Client: This site mixes acidic and basic side chains with exposed aromatics, nearly all on loops. How does a small protein satisfy such a patchwork? The target is a pentapeptide repeat-containing protein from unclassified Chloroflexota: MIVPYQALTEIIELHKKYLSGQEGGIKACLKGAELYGANLTGVNLAEADLQEASLKRSLLWGANLESADFKGANFKRANMEEANLKNACLEGAHLKGANLYQADLRGANLANADLEDAVFEASHYNAKTIWPEKFDPIAAGSIYDND

My starting design is a 94-residue minibinder: SKGDTVVPQIFKMIGKVMQAAVMSESDEPTEFTLDGTATSPDGTEYPVTVTIIKDGKKHTATVVVENYDKLTDDQKRRIDRGVSLINPTKDDNN

Folding the sequences together gives this model.
């Protein structure tokens, strides 16, 4: 599903109202959306449903994605530097070549995710973070937070 | 790093240019350019030009930073990484 830029802008604005409890807010549902190269820098998509979305080469620098559902989403070569992914579901997500430098992954679920060539240097994780089998977050430069 | 403001400013510029390129429906190769300035907390200015050439579904980004030699190795690496995410890789020629 290709999402026109104007529709995406409206979805994000309605989602902001949803998050603030304002009348007329609508939780973003972008399940299966085609968002190749989308400019989502600094966007607030906390709690949004982006299951199976294609976010290849998308720009998510500094985005708030806390508790968002990205199950099966495709982030190949996405720029997620400094993104807030606390408690996000990334189960089965494709993160090949994605940049998560300084991303906050505390509580994130990355079970079965494809992390080939992804950058995790200076990112943060905690005891609730679930990594794919055989992935070593410390070797990848991720920082453990006791909380 | 949490104290660095230069790289984030450049990434925001890249985002603006990429958005213009993605929204374009031209069949011909088209160039999108943004000039701006990133400023560090110490007041050092880095004039920046971001250029993205869209040719069909292929995007090629060039970022030119004046005073580039004053950037740290970490800043240079992060900028190069951000640009490389847009540009074709050896494996993307299929």

Consultant: It has to match charges and hydrogen bonds while covering greasy surface, here mainly with two helices and a trailing loop. Every structure and binding effect I describe is computed, not measured. Each trial edits the binder and is compared with the parent, the best design so far.

Client: Start with P8→E, K57→G and R78→E. Binder P8 packs on target W61, and binder K57 grazes target Y36. Binder R78 lies against target E81 and Y101, forming salt bridges to E81 and E82. Is this variant worth pursuing?

Consultant: No, it is predicted to bind far worse, with no reliable pose. A glutamate facing two target glutamates plausibly repels them, though any of the edits could contribute.

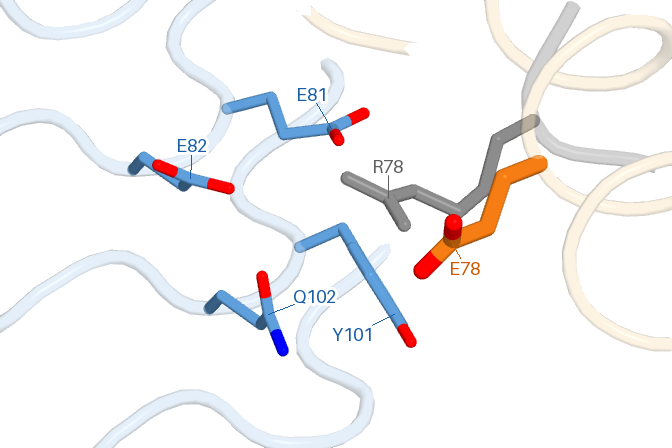
R78→E laid onto the parent's pose near target E81, E82 and Y101, with the old side chain gray, the new one orange and target residues blue. Here and below, any dashes link polar atoms that lie close in one sampled model; the text counts only contacts that most of the models share.

Client: Would I regret ordering V22→F with D92→G? Binder V22 rests on target G37, and binder D92 pairs with target R57 and K76.

Consultant: Probably; predicted binding gets worse. The phenylalanine adds contact with target Y36, but the glycine holds nothing steadily. The lost salt bridges may outweigh the extra packing, although the edits aren't separated.

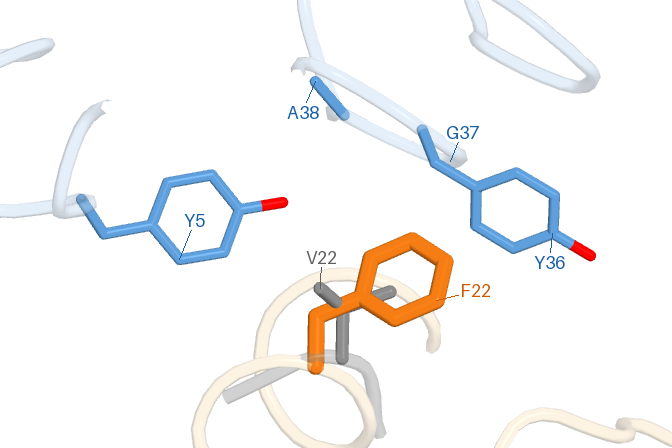
V22→F beside target Y36 and G37.

Client: Characterise the effect of F11→Y. Binder F11, in the first helix, packs against target W61 and E81.

Consultant: Favourable: modelled binding improves. Tyrosine keeps both contacts, adds target N79 and hydrogen-bonds to E81. Its hydroxyl seems to suit a spot where an aromatic surface meets a carboxylate. This becomes the parent.

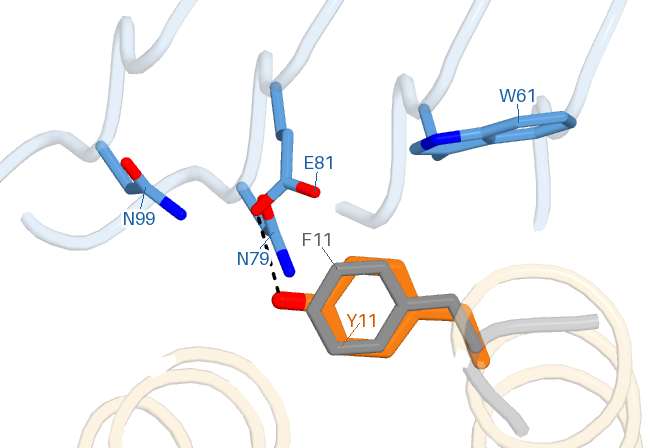
F11→Y among target W61, N79 and E81.

Client: Take K16→E, G36→A and T89→D. Binder K16 brushes target N39, binder G36 sits in a strand with no lasting target contact, and binder T89 skims target R57 and R77. Is that a poorer binder than the parent?

Consultant: No, it is predicted to be a better one. Binder D89 forms a salt bridge with target R77, while E16 and A36 engage no more than their predecessors. Binder M18 also gains packing on target Y36. The new charge pair is a plausible cause, but it isn't isolated. All three edits carry forward.

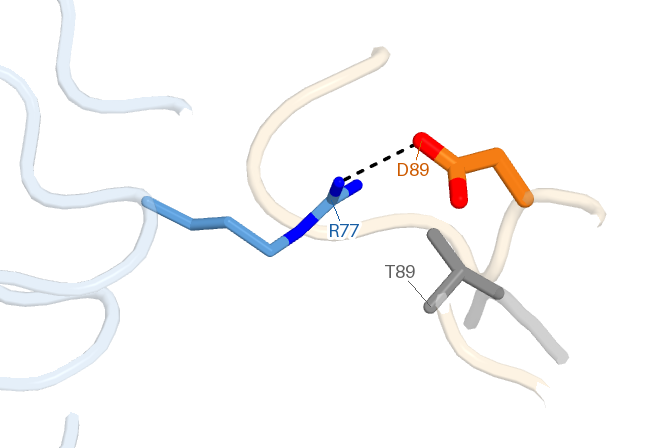
T89→D next to target R77.

Client: Are K57→P, L85→V and D92→K together worth pursuing? Binder K57 grazes target Y36, and binder D92 pairs with target R57 and K76. Binder L85 packs on target R77 and N79, with backbone hydrogen bonds to R57 and R77.

Consultant: No, computed binding is much worse, and no convincing pose emerges. Lysine brings positive charge to a basic patch, valine is shorter and less suited to a helix, and proline constrains its loop. Any could be responsible.

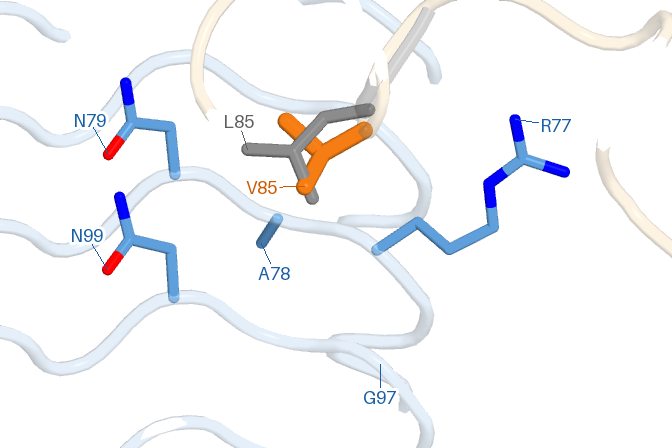
L85→V near target R77 and N79.

Client: Is R81→Y an order I'd regret? Binder R81, in the second helix, lies across target N99 and V119.

Consultant: Probably; predicted binding falls steeply. Tyrosine keeps both contacts and even hydrogen-bonds to the backbone of target G97, though binder M18 loses target Y36. The contacts don't explain so large a drop.

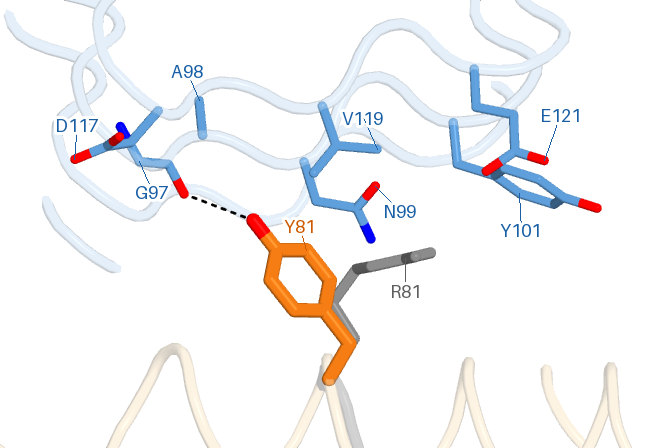
R81→Y with target G97, N99 and V119.

Client: How would you characterise R78→Q? In this parent, binder R78 bridges to target E81 and E82 and packs on Y101.

Consultant: Strongly unfavourable in the predictions. Glutamine touches and hydrogen-bonds to target E81, but the salt bridges and Y101 packing disappear, as does binder L85's backbone bond to target R57. A neutral amide apparently can't replace a long cation beside two acids.

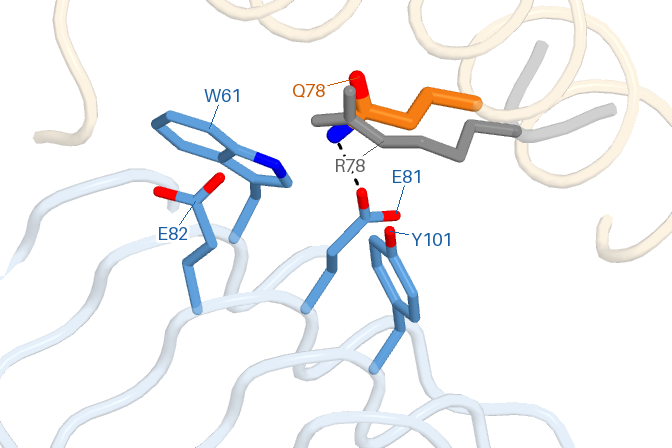
R78→Q facing target E81, E82 and Y101.

Client: Does R81→S, replacing the binder arginine that covers target N99 and V119, make a poorer binder?

Consultant: Yes, far poorer by prediction, without a dependable pose. Serine is probably too short to cover that surface. Since tyrosine also fares badly, arginine's flexible reach or charge may matter more than bulk.

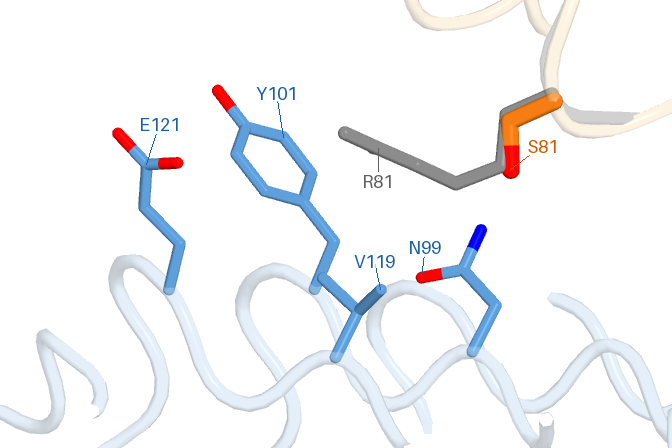
R81→S near target N99 and V119.

Client: Should I pursue K2→I, R78→E and R81→E? Binder K2 just reaches target Q102. Binder R78 engages target E81, E82 and Y101, and binder R81 covers target N99 and V119.

Consultant: No, expected binding is far worse, and the binder has no well-defined placement. Two cations become anions near target E81, E82 and E121, so repulsion is likely, though each edit's share is unknown.

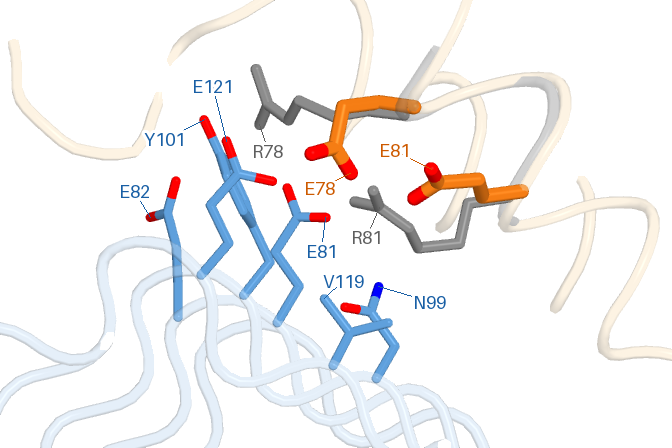
R81→E and R78→E laid onto the parent's pose near target E81, E82, N99 and V119.

Client: Would I regret Y11→L with N87→Q? Binder Y11 packs on target W61, N79 and E81 and hydrogen-bonds to E81. Binder N87 makes a backbone hydrogen bond with target R77.

Consultant: Probably; modelled binding drops sharply. Leucine touches target L59 and W61 but gives up N79 and E81. Binder Q87 keeps its bond and adds one to target R57, while binder L85 loses its own to R57. I suspect the missing tyrosine, but this pair can't establish that.

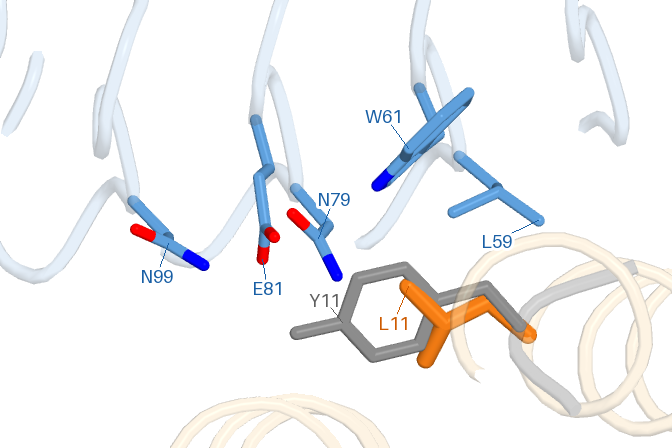
Y11→L among target L59, W61, N79 and E81.

Client: Characterise Y11→M, which replaces that same binder ring against target W61, N79 and E81.

Consultant: Unfavourable: predicted binding suffers. Methionine retains only target W61. Binder V7 and R78 gain contact with that tryptophan, while binder M18 and H59 lose target Y36. A flexible, nonpolar chain presumably can't satisfy the polar side of this spot.

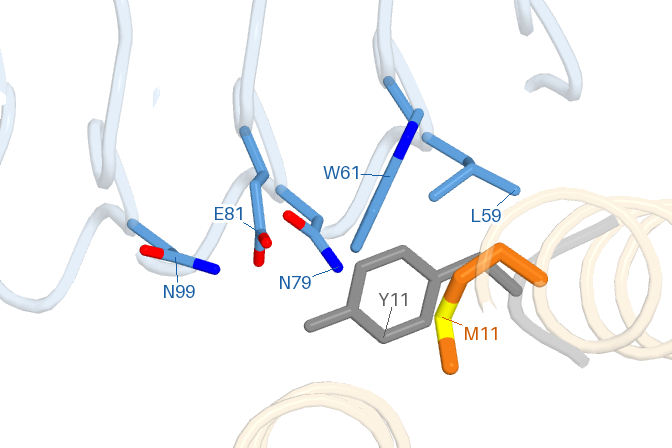
Y11→M beside target W61, N79 and E81.

Client: Is the Q19→Y variant a poorer binder? Binder Q19, in the first helix, packs on target Y5 and N39.

Consultant: Yes, it is predicted to be poorer. Tyrosine stays against target Y5 but loses N39. The rigid ring may be unable to serve both neighbours.

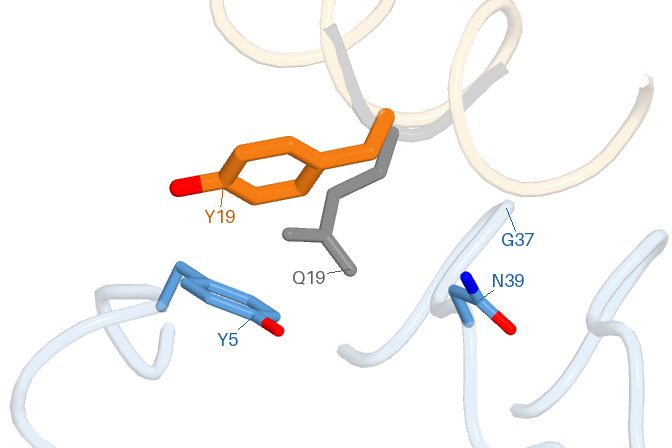
Q19→Y near target Y5 and N39.

Client: Is V7→D with P88→N worth pursuing? Binder V7 has only glancing contact with target E81, as does binder P88 with target R57.

Consultant: No, computed binding is far worse, with no trustworthy pose. Aspartate may repel target E81, or removing proline may loosen the loop facing the target's arginines. Light contact evidently doesn't guarantee freedom to edit.

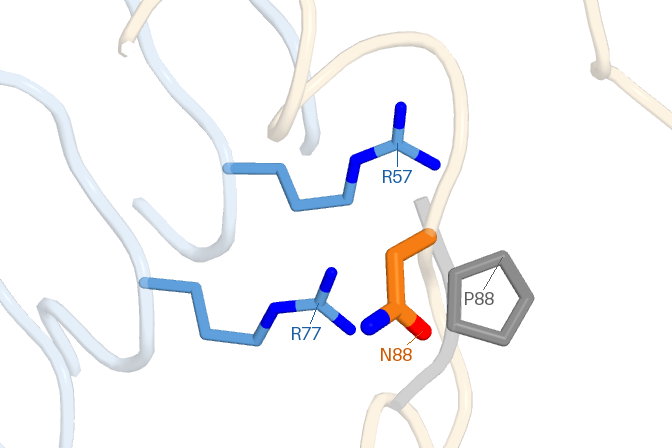
P88→N near target R57 and R77.

Client: What about Y11→L alone, at the binder tyrosine that packs on target W61 and N79 and bonds to E81? Would I regret it?

Consultant: Probably; the predicted loss is large. Leucine again touches only target L59 and W61, and binder L85 again loses its bond to target R57. Binder Q19 gains a bond to target N39's backbone, apparently too little compensation. So leucine does harm without N87→Q, likely by abandoning target N79 and E81.

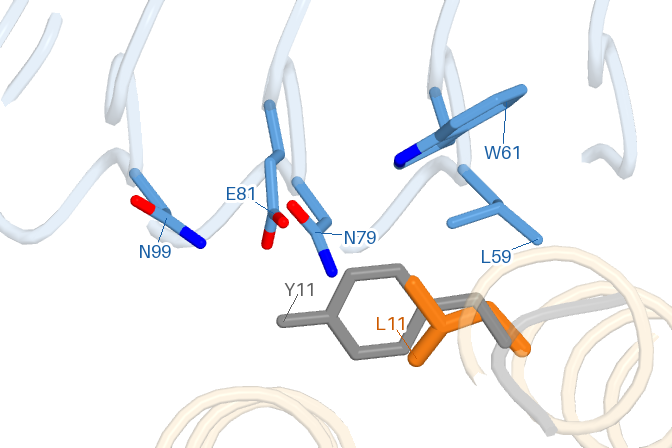
Y11→L with target L59, W61, N79 and E81.

Client: Characterise G15→S, E16→Q and L85→F. Binder G15 skims target N39 and L59, and binder E16 brushes target N39. Binder L85 packs on target R77 and N79, its backbone bonding to R57 and R77.

Consultant: Very unfavourable: modelled binding suffers and no credible pose remains. Serine adds a side chain where the helix passes close to the target, and phenylalanine may crowd the leucine's niche. I can't assign the loss to one edit.

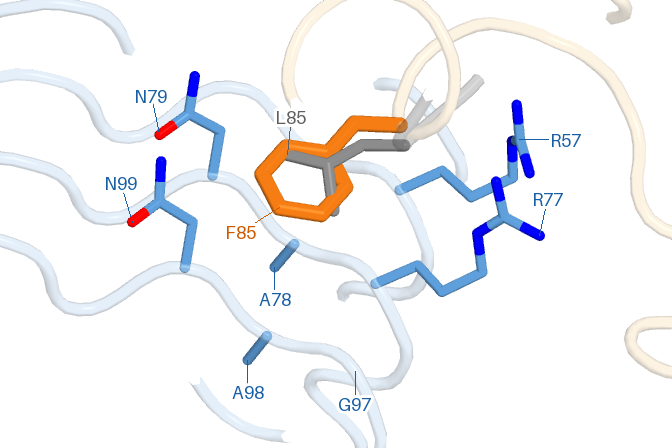
L85→F near target R57, R77 and N79.

Client: Does Q19→N give a poorer binder? It shortens the binder glutamine touching target Y5 and N39.

Consultant: Yes, a much poorer one in the predictions. Asparagine keeps target Y5 but loses N39, and binder M18 and V22 both lose target Y36. Taken with the tyrosine result, this suggests glutamine has the length and flexibility to span both neighbours.

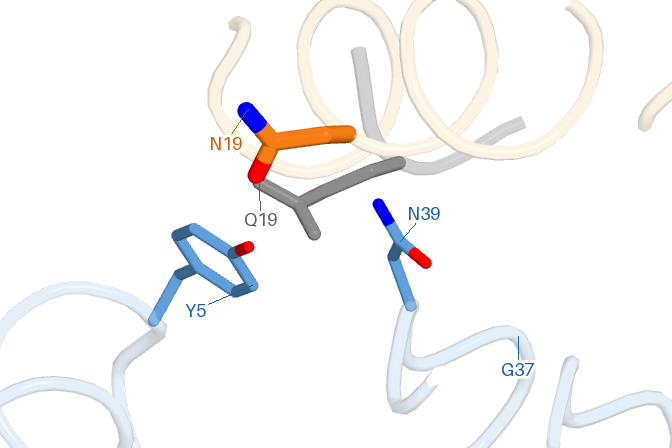
Q19→N near target Y5 and N39.

Client: Is K12→F with H59→Y worth pursuing? Binder K12 barely reaches target N39 and L59. Binder H59, on a strand, packs on and hydrogen-bonds to target Y36.

Consultant: Yes, it is predicted to bind better. Binder F12 packs on target N39 and T41 and makes a backbone hydrogen bond with N39. Binder Y59 keeps the packing on target Y36 without the hydrogen bond. Binder Y11, E16 and M18 gain contacts with target L59, N39 and R57 respectively, though M18 loses target G37 and Q19 its packing on N39. The first helix may sit more snugly, but neither edit earns sole credit. Both carry forward.

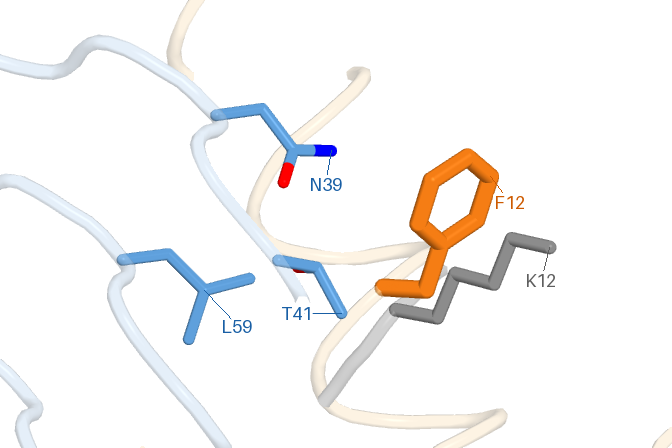
K12→F beside target N39, T41 and L59.

Client: Would I regret ordering Y11→F on this parent? Binder Y11 now packs on target L59, W61, N79 and E81, and hydrogen-bonds to E81.

Consultant: Probably; predicted binding gets far worse. Phenylalanine keeps the packing on target L59, W61 and E81, losing N79 and the hydrogen bond. Only the hydroxyl differs, which strongly suggests that it underlies tyrosine's advantage.

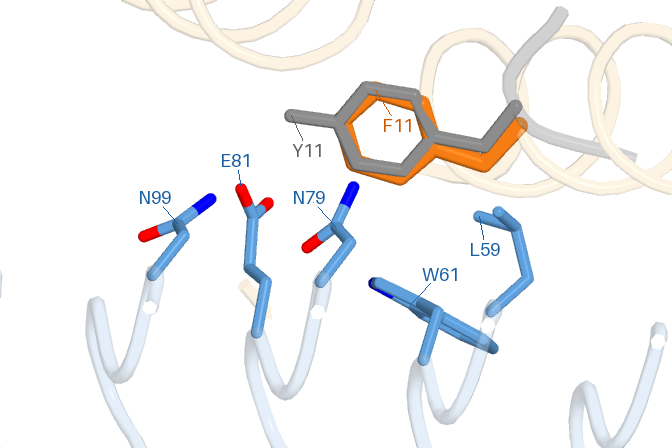
Y11→F among target L59, W61, N79 and E81.

Client: Which design comes out best overall?

Consultant: The one carrying F11→Y, K12→F, K16→E, G36→A, H59→Y and T89→D. It is predicted to bind far better than the start, with a confidently modelled interface. Its sequence is: SKGDTVVPQIYFMIGEVMQAAVMSESDEPTEFTLDATATSPDGTEYPVTVTIIKDGKKYTATVVVENYDKLTDDQKRRIDRGVSLINPDKDDNN

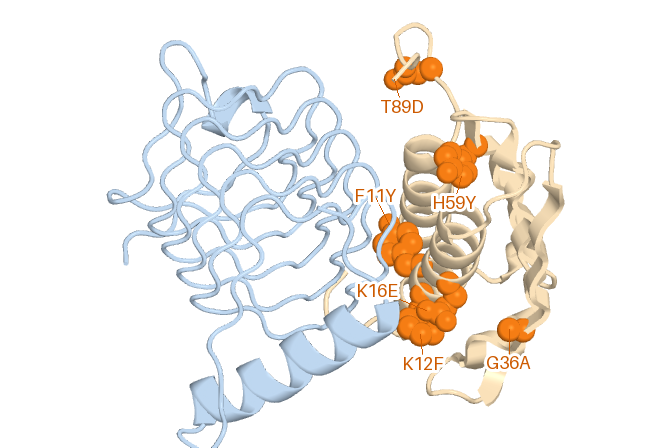
The whole final complex, with the target pale blue, the binder pale orange and side chains that differ from the start as orange spheres.

Client: So what does this target want from a binder?

Consultant: The predictions favour tyrosine at binder position 11, its ring on target W61 and its hydroxyl offered to E81. They favour arginine at binder 78, beside target E81 and E82, arginine at binder 81, over target N99 and V119, and glutamine at binder 19, by target Y5 and N39. Single edits support each choice.

Evidence from combined edits is less certain. It favours aromatics at binder 12 and 59, against target N39 and Y36 respectively, leucine at binder 85, and aspartates at binder 89 and 92 for target R77 and R57.

The predictions argue against placing acids near the target's glutamates, placing lysine by its basic patch, or trading a well-matched polar group for a purely greasy one.